# Substitutions in a nanobody against ribosomal protein bS20

The target was the bacterial small ribosomal subunit protein bS20.

Target sequence: MAQHKQALKRHRQSLKRNARNQHYTSMLRTYVKRARAAIAENPATAGEVIRKATSIIDRVSAKGVIPARTASRKIGRLMKAHAKALAGS

Starting nanobody, numbered sequentially along the chain: EVQLVESGGGLVQPGGSLRLSCAASGFTVGDYLMSWVRQAPGKGLEWVSYIRSRSGLTNYADSVKGRFTISRDNSKNTLYLQMNSLRAEDTASYYCARYGISPSSGTVWGQGTLVTVSS

This is the structural model for those sequences.
């Protein structure tokens, strides 16, 4: 009985963690997509959307949902895209 | 008036070091996402590094990781870029930038400081 209750508790906690991770991963994808769209539309005014996107990536990484190296690559790509778009404007 | 003024650029040999400064006025550097961006002669803009508001978390372009360090001193309201192991490819005008915190705010840029890496 006690062993079964602990197994059920561990299962419920695992489901909570997975749902939390999916939530943050989906949010990250949404903000990165918005930032890329803003860069494409007008890079001169995209700065705030980029600030928000990089903030989300850092937060998601700090919660352990993605590795720090992955967060760094995602941020670097976004910042590189912004700088290139500014130069082309 | 919001203003950014870069300094510390100059001529340096390959393998050398420089520290760039970006003096800010009209706002507190710790409250904003601050960035260094560079432009090589005849080339486009290349993002170099940023430091986040409040937390001070940093990030770097792959081309400068391990060689450059961004920092700030809130008591002097100044952003820094320590550049070590400089290469010819680092030759550029270096700009500091403040990113906006609302949809109506634009990015604020300094006038730039020239770094030339040559023997």
């Amino acid at each position: 009985m006690a062993q079964h209750k602990q197994a059920l508790k561990r299962h419920r906690q695992s489901l909570k963690r997975n749902a939390r991770n999916q939530h943050y991963t989906s949010m990250l994808r949404t903000y990165v997509k918005r930032a890329r769209a803003a860069i494409a539309e007008n890079p001169a005014t995209a700065g705030e959307v980029i600030r928000k996107a990089t903030s989300i990536i850092d937060r998601v990484s700090a919660k352990g949902v993605i590795p720090a190296r992955t967060a760094s690559r995602k941020i670097g790509r976004l910042m590189k895209a912004h700088a290139k778009a500014l130069a082309g404007s | 008036e919001v203003q950014l003024v870069e300094s510390g650029g100059g001529l340096v040999q390959p393998g050398g070091s420089l520290r760039l400064s970006c003096a800010a006025s009209g706002f507190t550097v710790g409250d904003y996402l601050m960035s260094w961006v560079r432009q090589a002669p005849g080339k486009g803009l290349e993002w170099v590094s940023y430091i986040r508001s409040r937390s001070g978390l940093t990030n770097y372009a792959d081309s400068v990781k391990g060689r450059f360090t961004i920092s700030r001193d809130n008591s002097k309201n100044t952003l820094y870029l320590q550049m070590n192991s400089l290469r010819a490819e680092d030759t550029a005008s270096y700009y500091c930038a403040r990113y906006g915190i609302s949809p109506s705010s634009g990015t604020v840029w300094g006038q730039g400081t020239l770094v030339t890496v040559s023997s």

Nothing was measured in the laboratory; all structures and effects on binding were predicted by a model.

1. Y99M, in the binder's CDR3, was evaluated for its effect on binding, and the prediction was unfavorable. Y99 had rested against target G47, M79 and H82, whereas the mutant could not be placed reliably on the target. Methionine is hydrophobic but flexible, so this site probably needed the broad ring of tyrosine, and perhaps its hydroxyl.

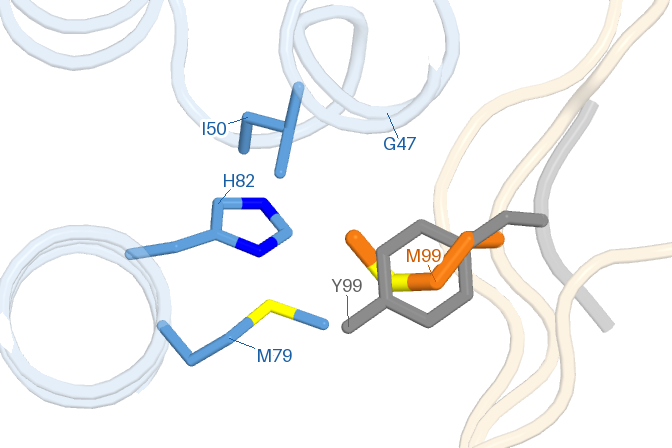
Y99M beside target G47, I50, M79 and H82, with the old side chain gray, the new one orange and target residues blue. Only one of the repeated predictions is pictured each time, with dashes for its possible hydrogen bonds; the text goes by what most predictions agree on, which may be fewer bonds.

2. The verdict on the CDR3 mutant G100R was strongly detrimental to predicted binding. Binder G100 had only grazed target E48 and R51, and the mutant had no dependable binding pose. Arginine may have crowded the loop, repelled target R51 or disfavored a backbone shape that glycine allowed.

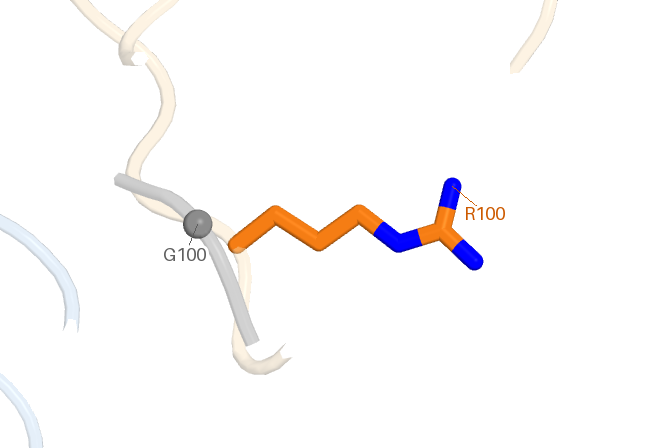
G100R laid onto the parent's pose, with no target residue near enough to draw.

3. Y50Q in CDR2 and P103H in CDR3 were together expected to lower affinity. Binder Y50 had packed against target T54, I75 and M79 and hydrogen-bonded to D58, while binder P103 had scarcely reached target E48. The mutant's placement was uncertain. Polar glutamine seemed a poor cover for I75 and M79, although losing proline could also have loosened CDR3.

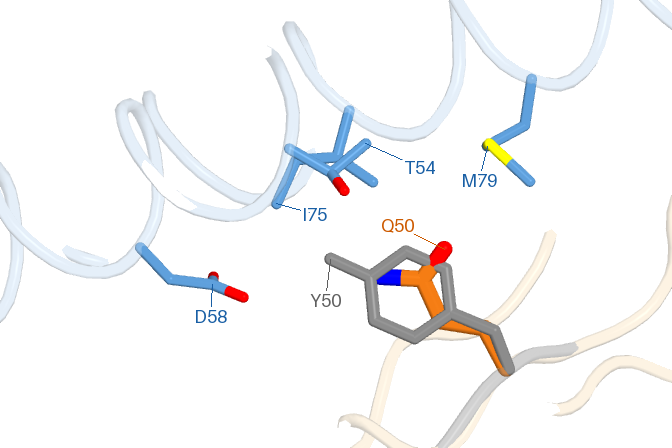
Y50Q laid onto the parent's pose, with target T54, D58, I75 and M79.

4. The Y99N, S102D mutant was one to drop, with far weaker predicted binding. No trustworthy complex emerged. Asparagine removed the ring that had met target M79 and H82, and aspartate put a negative charge where binder S102 had brushed the acidic target E48. Either change could have hurt.

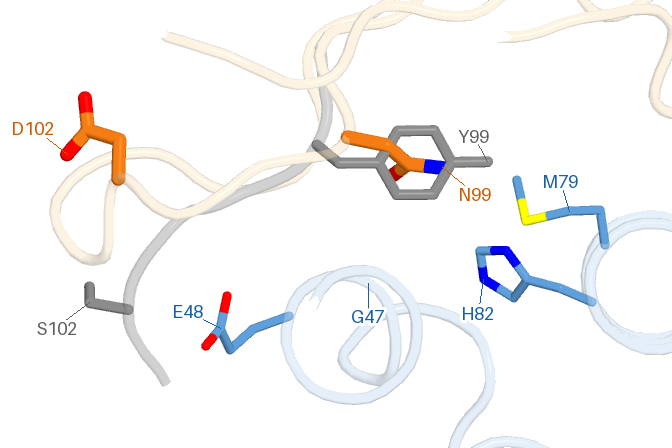
Y99N and S102D laid onto the parent's pose, with target G47, E48, M79 and H82.

5. The modelled effect of L57H with Y99W was a large fall in affinity. Binder L57, in CDR2, had made only marginal contact with target D58, and the mutant's pose was unresolved. Tryptophan kept position 99 aromatic but may have fitted poorly among target G47, M79 and H82. Its effect could not be separated from that of the histidine.

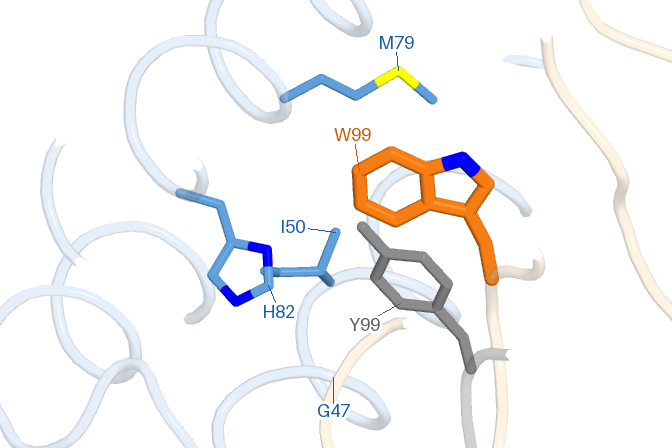
Y99W with target G47, I50, M79 and H82.

6. With N59D and S102V, predicted binding weakened. Binder N59, in CDR2, had hydrogen-bonded to target S72 and packed on S72 and I75; aspartate kept only a glancing contact with S72. V102 made no lasting contact. The nanobody shifted, bringing its framework W47 onto target K80 but taking L45 off target A83. Aspartate lacks asparagine's amide hydrogen-bond donor, which may have contributed.

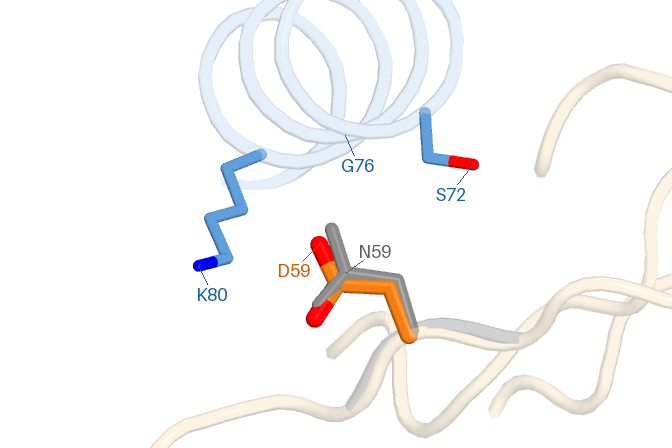
N59D with target S72, G76 and K80, the old binder laid onto the new pose.

7. L57Y and Y99L were evaluated together, and the predicted effect was highly unfavorable. The mutant had no reliable pose. It added bulk near target D58 and replaced the ring against target M79 and H82 with a branched aliphatic group. As with methionine, hydrophobicity alone seemed insufficient at binder position 99, though L57Y may have shared the blame.

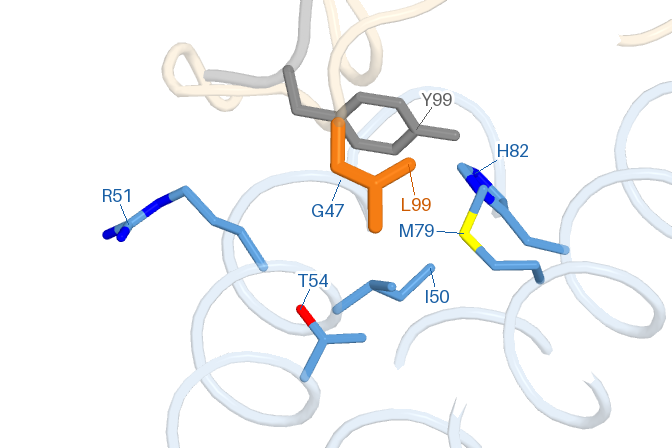
Y99L with target G47, I50, R51, T54, M79 and H82.

8. For R52Y with Y99H, the computed verdict was severely detrimental. Binder R52, in CDR2, had formed a salt bridge with target D58 and a hydrogen bond with target S55. Tyrosine could not supply that charge, and histidine offered a smaller, more polar ring at position 99. No convincing pose remained to show which mattered more.

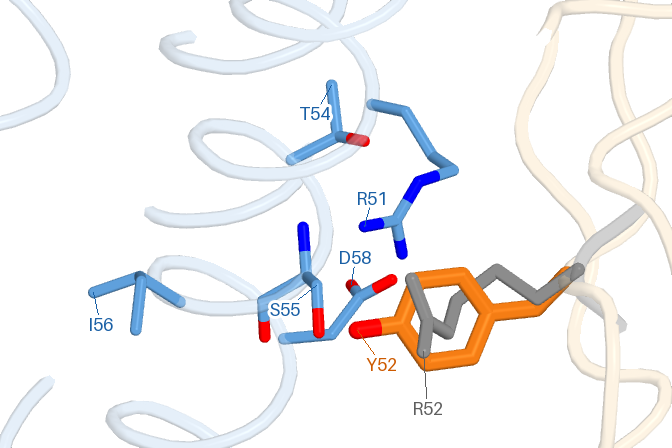
R52Y laid onto the parent's pose, with target R51, T54, S55, I56 and D58.

9. I101N, in the binder's CDR3, was expected to raise affinity. Isoleucine had only skimmed target E48 and R51, whereas N101 made a backbone hydrogen bond to E48. A polar residue plausibly suited these charged neighbors better and let the loop settle. Elsewhere, binder L33 moved from target R51 to T54 and M79, binder L45 reached target L86, and binder Y50 lost its contacts with target T54 and D58. This mutant became the parent sequence.

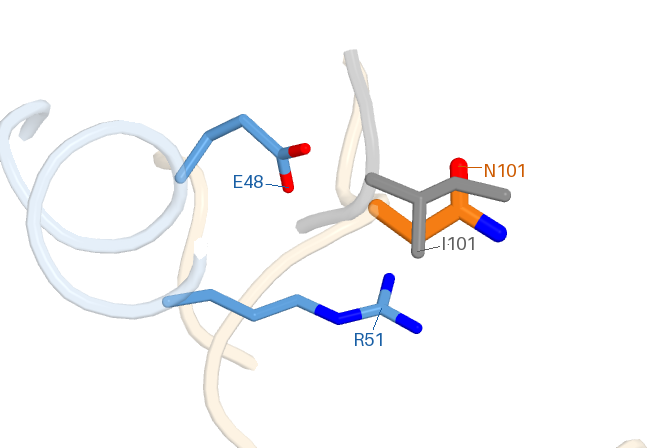
I101N with target E48 and R51.

10. The Y50L, R52Q mutant was one to keep, with better predicted binding. In the parent sequence, binder Y50 had covered target I75, G76 and M79 and hydrogen-bonded to the S72 backbone; leucine retained the hydrophobic contacts with I75 and M79. Binder Q52 gave up arginine's salt bridge to target D58 and its bond to S72, but hydrogen-bonded to D58 and to the side chain and backbone of T54. Binder L33 returned to target R51, and N59 bonded to target S72. The smaller pair may have fitted the helices more closely. Both substitutions joined the parent sequence.

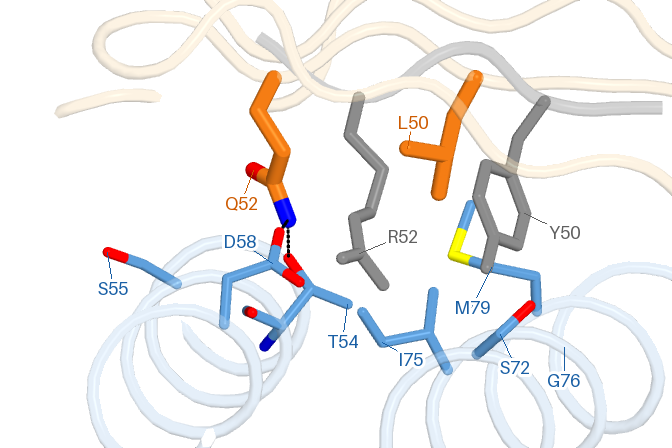
R52Q and Y50L with target T54, S55, D58, S72, I75, G76 and M79.

11. The predicted effect of L33I with S102D was a steep drop in affinity. Binder I33, in CDR1, packed on target R51 as leucine had. D102, however, lost the backbone hydrogen bond that S102 had by then formed with target E48, and binder Q52 lost a bond to target T54. Repulsion between D102 and E48 was a likely cause, consistent with mutant 4, although S102D was never tested alone.

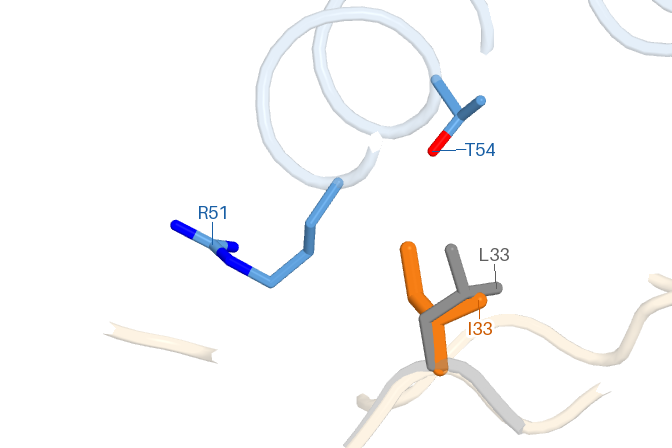
L33I with target R51 and T54.

12. With Q52R and N101V, modelled binding weakened. Binder R52 restored the salt bridge to target D58 but lost the bonds to T54, and binder N59 left target S72 and I75. V101 kept the backbone bond to target E48 but packed on R51 instead of hydrogen-bonding to it, as N101 had in the parent sequence. The salt bridge apparently did not repay the lost contacts.

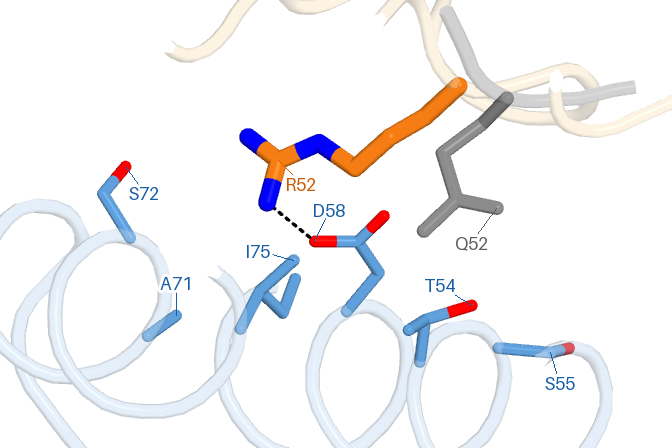
Q52R with target T54, S55, D58, A71, S72 and I75.

13. L33F and L50V were assessed as a pair, and the prediction was unfavorable. Binder F33 lay against target T54 and M79 instead of R51, while V50 kept target M79 but lost I75. Valine was probably too short to span both, and the new ring did not appear to compensate.

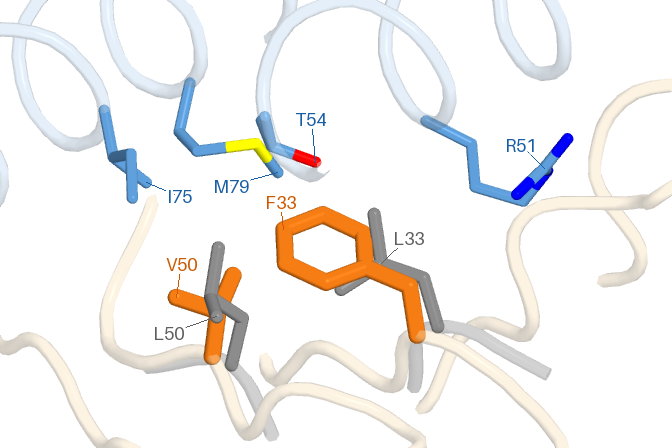
L33F and L50V with target R51, T54, I75 and M79.

14. The verdict on L33G with T107K was a large loss of predicted affinity. Glycine removed the binder side chain that had leaned on target R51. In CDR3, T107 had lightly touched target A44, G47 and H82, but lysine found no stable partner. The pose shifted, and binder Q52 lost hydrogen bonds to target T54 and D58. Removing support at position 33 may have unsettled CDR2, though the lysine could also have contributed.

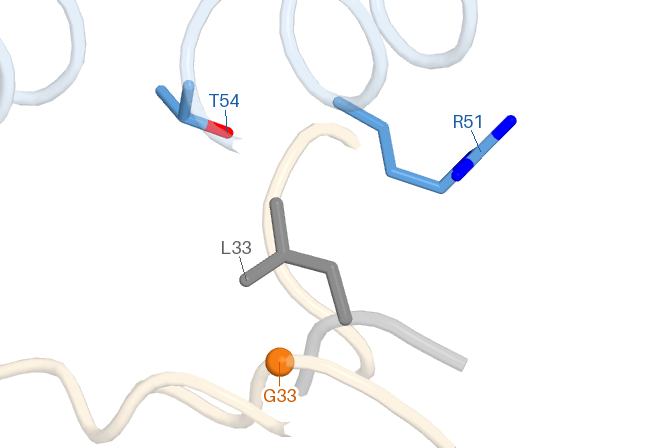
L33G with target R51 and T54.

15. L57T and T107I were together expected to raise affinity. Binder T57 kept leucine's packing on target D58 and added a hydrogen bond, and the binder's own S55 also bonded to D58. I107 packed on target G47, which threonine had only grazed. These gains apparently outweighed the loss of the bonds from binder Q52 to target D58 and from N59 to target S72. Hydroxyls suit a carboxylate, and glycine leaves room for a bulky neighbor, so either substitution could have helped. Both entered the parent sequence.

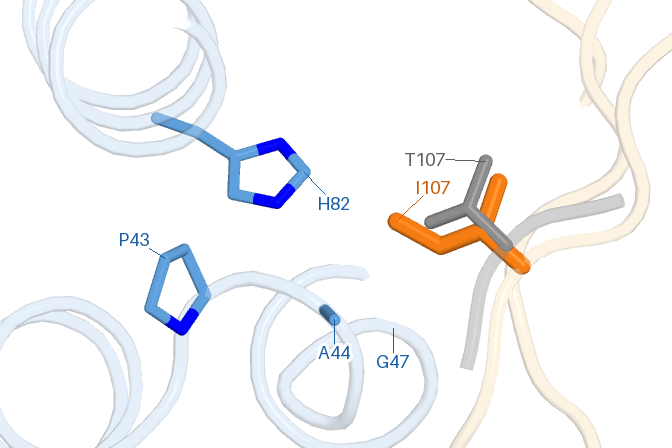
T107I with target P43, A44, G47 and H82.

16. The T57V, I107D mutant showed no clear gain or loss in predicted binding. Binder V57 still packed on target D58 but could not hydrogen-bond to it, and D107 bonded to the target G47 backbone instead of packing there. Binder Q52 and N59 took over bonding to D58 from S55 and T57, while binder L50 lost target I75 and N101 lost its backbone bond to target E48. The exchanges seemed to balance, and the parent sequence was retained.

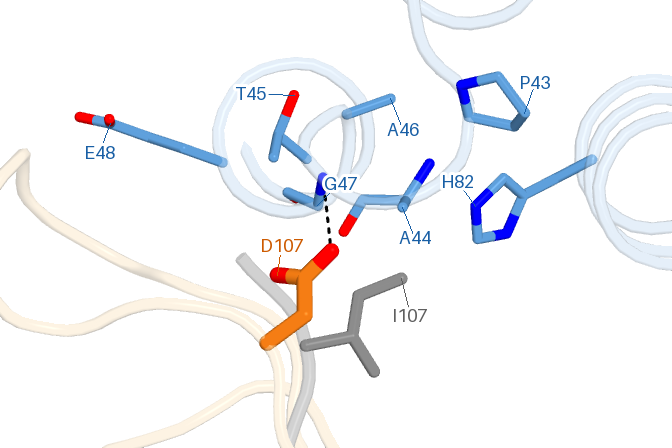
I107D with target P43, A44, T45, A46, G47, E48 and H82.

17. The computed effect of Q52E with I107T was a sharp decline in affinity. Binder E52 kept a hydrogen bond to target T54 but lost its backbone and the contact with D58, while T107 hardly reached target G47. The pose moved, breaking the backbone bonds from binder N101 and S105 to target E48 and taking Y99 off target I50. Since T107 had been tolerated in earlier parent sequences, repulsion between E52 and D58 was the likelier cause.

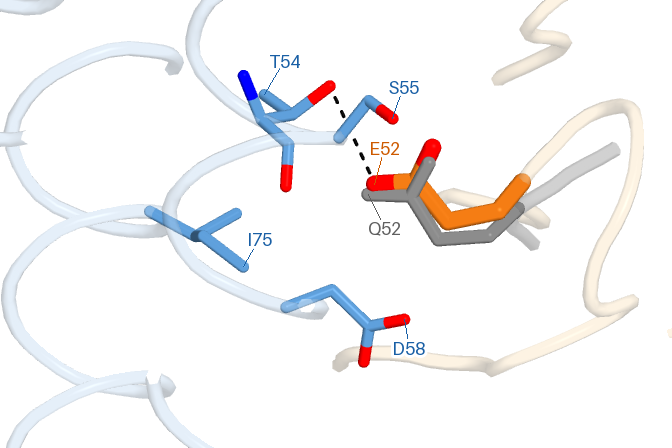
Q52E with target T54, S55, D58 and I75.

The best design was mutant 15, carrying Y50L, R52Q, L57T, I101N and T107I. It was predicted to bind far better than the starting nanobody, with a confidently modelled interface.

Final sequence: EVQLVESGGGLVQPGGSLRLSCAASGFTVGDYLMSWVRQAPGKGLEWVSLIQSRSGTTNYADSVKGRFTISRDNSKNTLYLQMNSLRAEDTASYYCARYGNSPSSGIVWGQGTLVTVSS

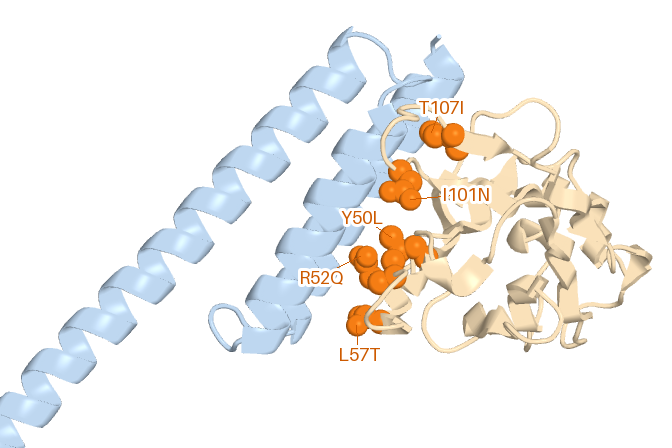
The final complex, with the target pale blue, the binder pale orange and side chains that differ from the start as orange spheres.

The predictions favored a binder that covered the target's hydrophobic helical surface and met its charged edge with neutral polar groups. Binder Y99 lay against target I50, M79 and H82, and every mutant replacing it fared worse. Leucine at binder position 50 spanned target I75 and M79, and L33 leaned on target R51. Framework L45, W47 and W109 extended the cover over target G76, M79, A83 and L86, although they were never varied.

Around target T54 and D58, the predictions favored hydrogen-bonding side chains, as in binder Q52, S55 and T57. Near target G47 and E48, they favored backbone hydrogen bonds from CDR3, with asparagine at binder position 101 and glycine retained at 100. Positions 57 and 107 appeared more forgiving, since valine and aspartate were tolerated there together. They argued against arginine at 100 and, less directly because these substitutions came in pairs, against acidic residues at 52, 59 or 102 and against shortening the leucines at 33 and 50.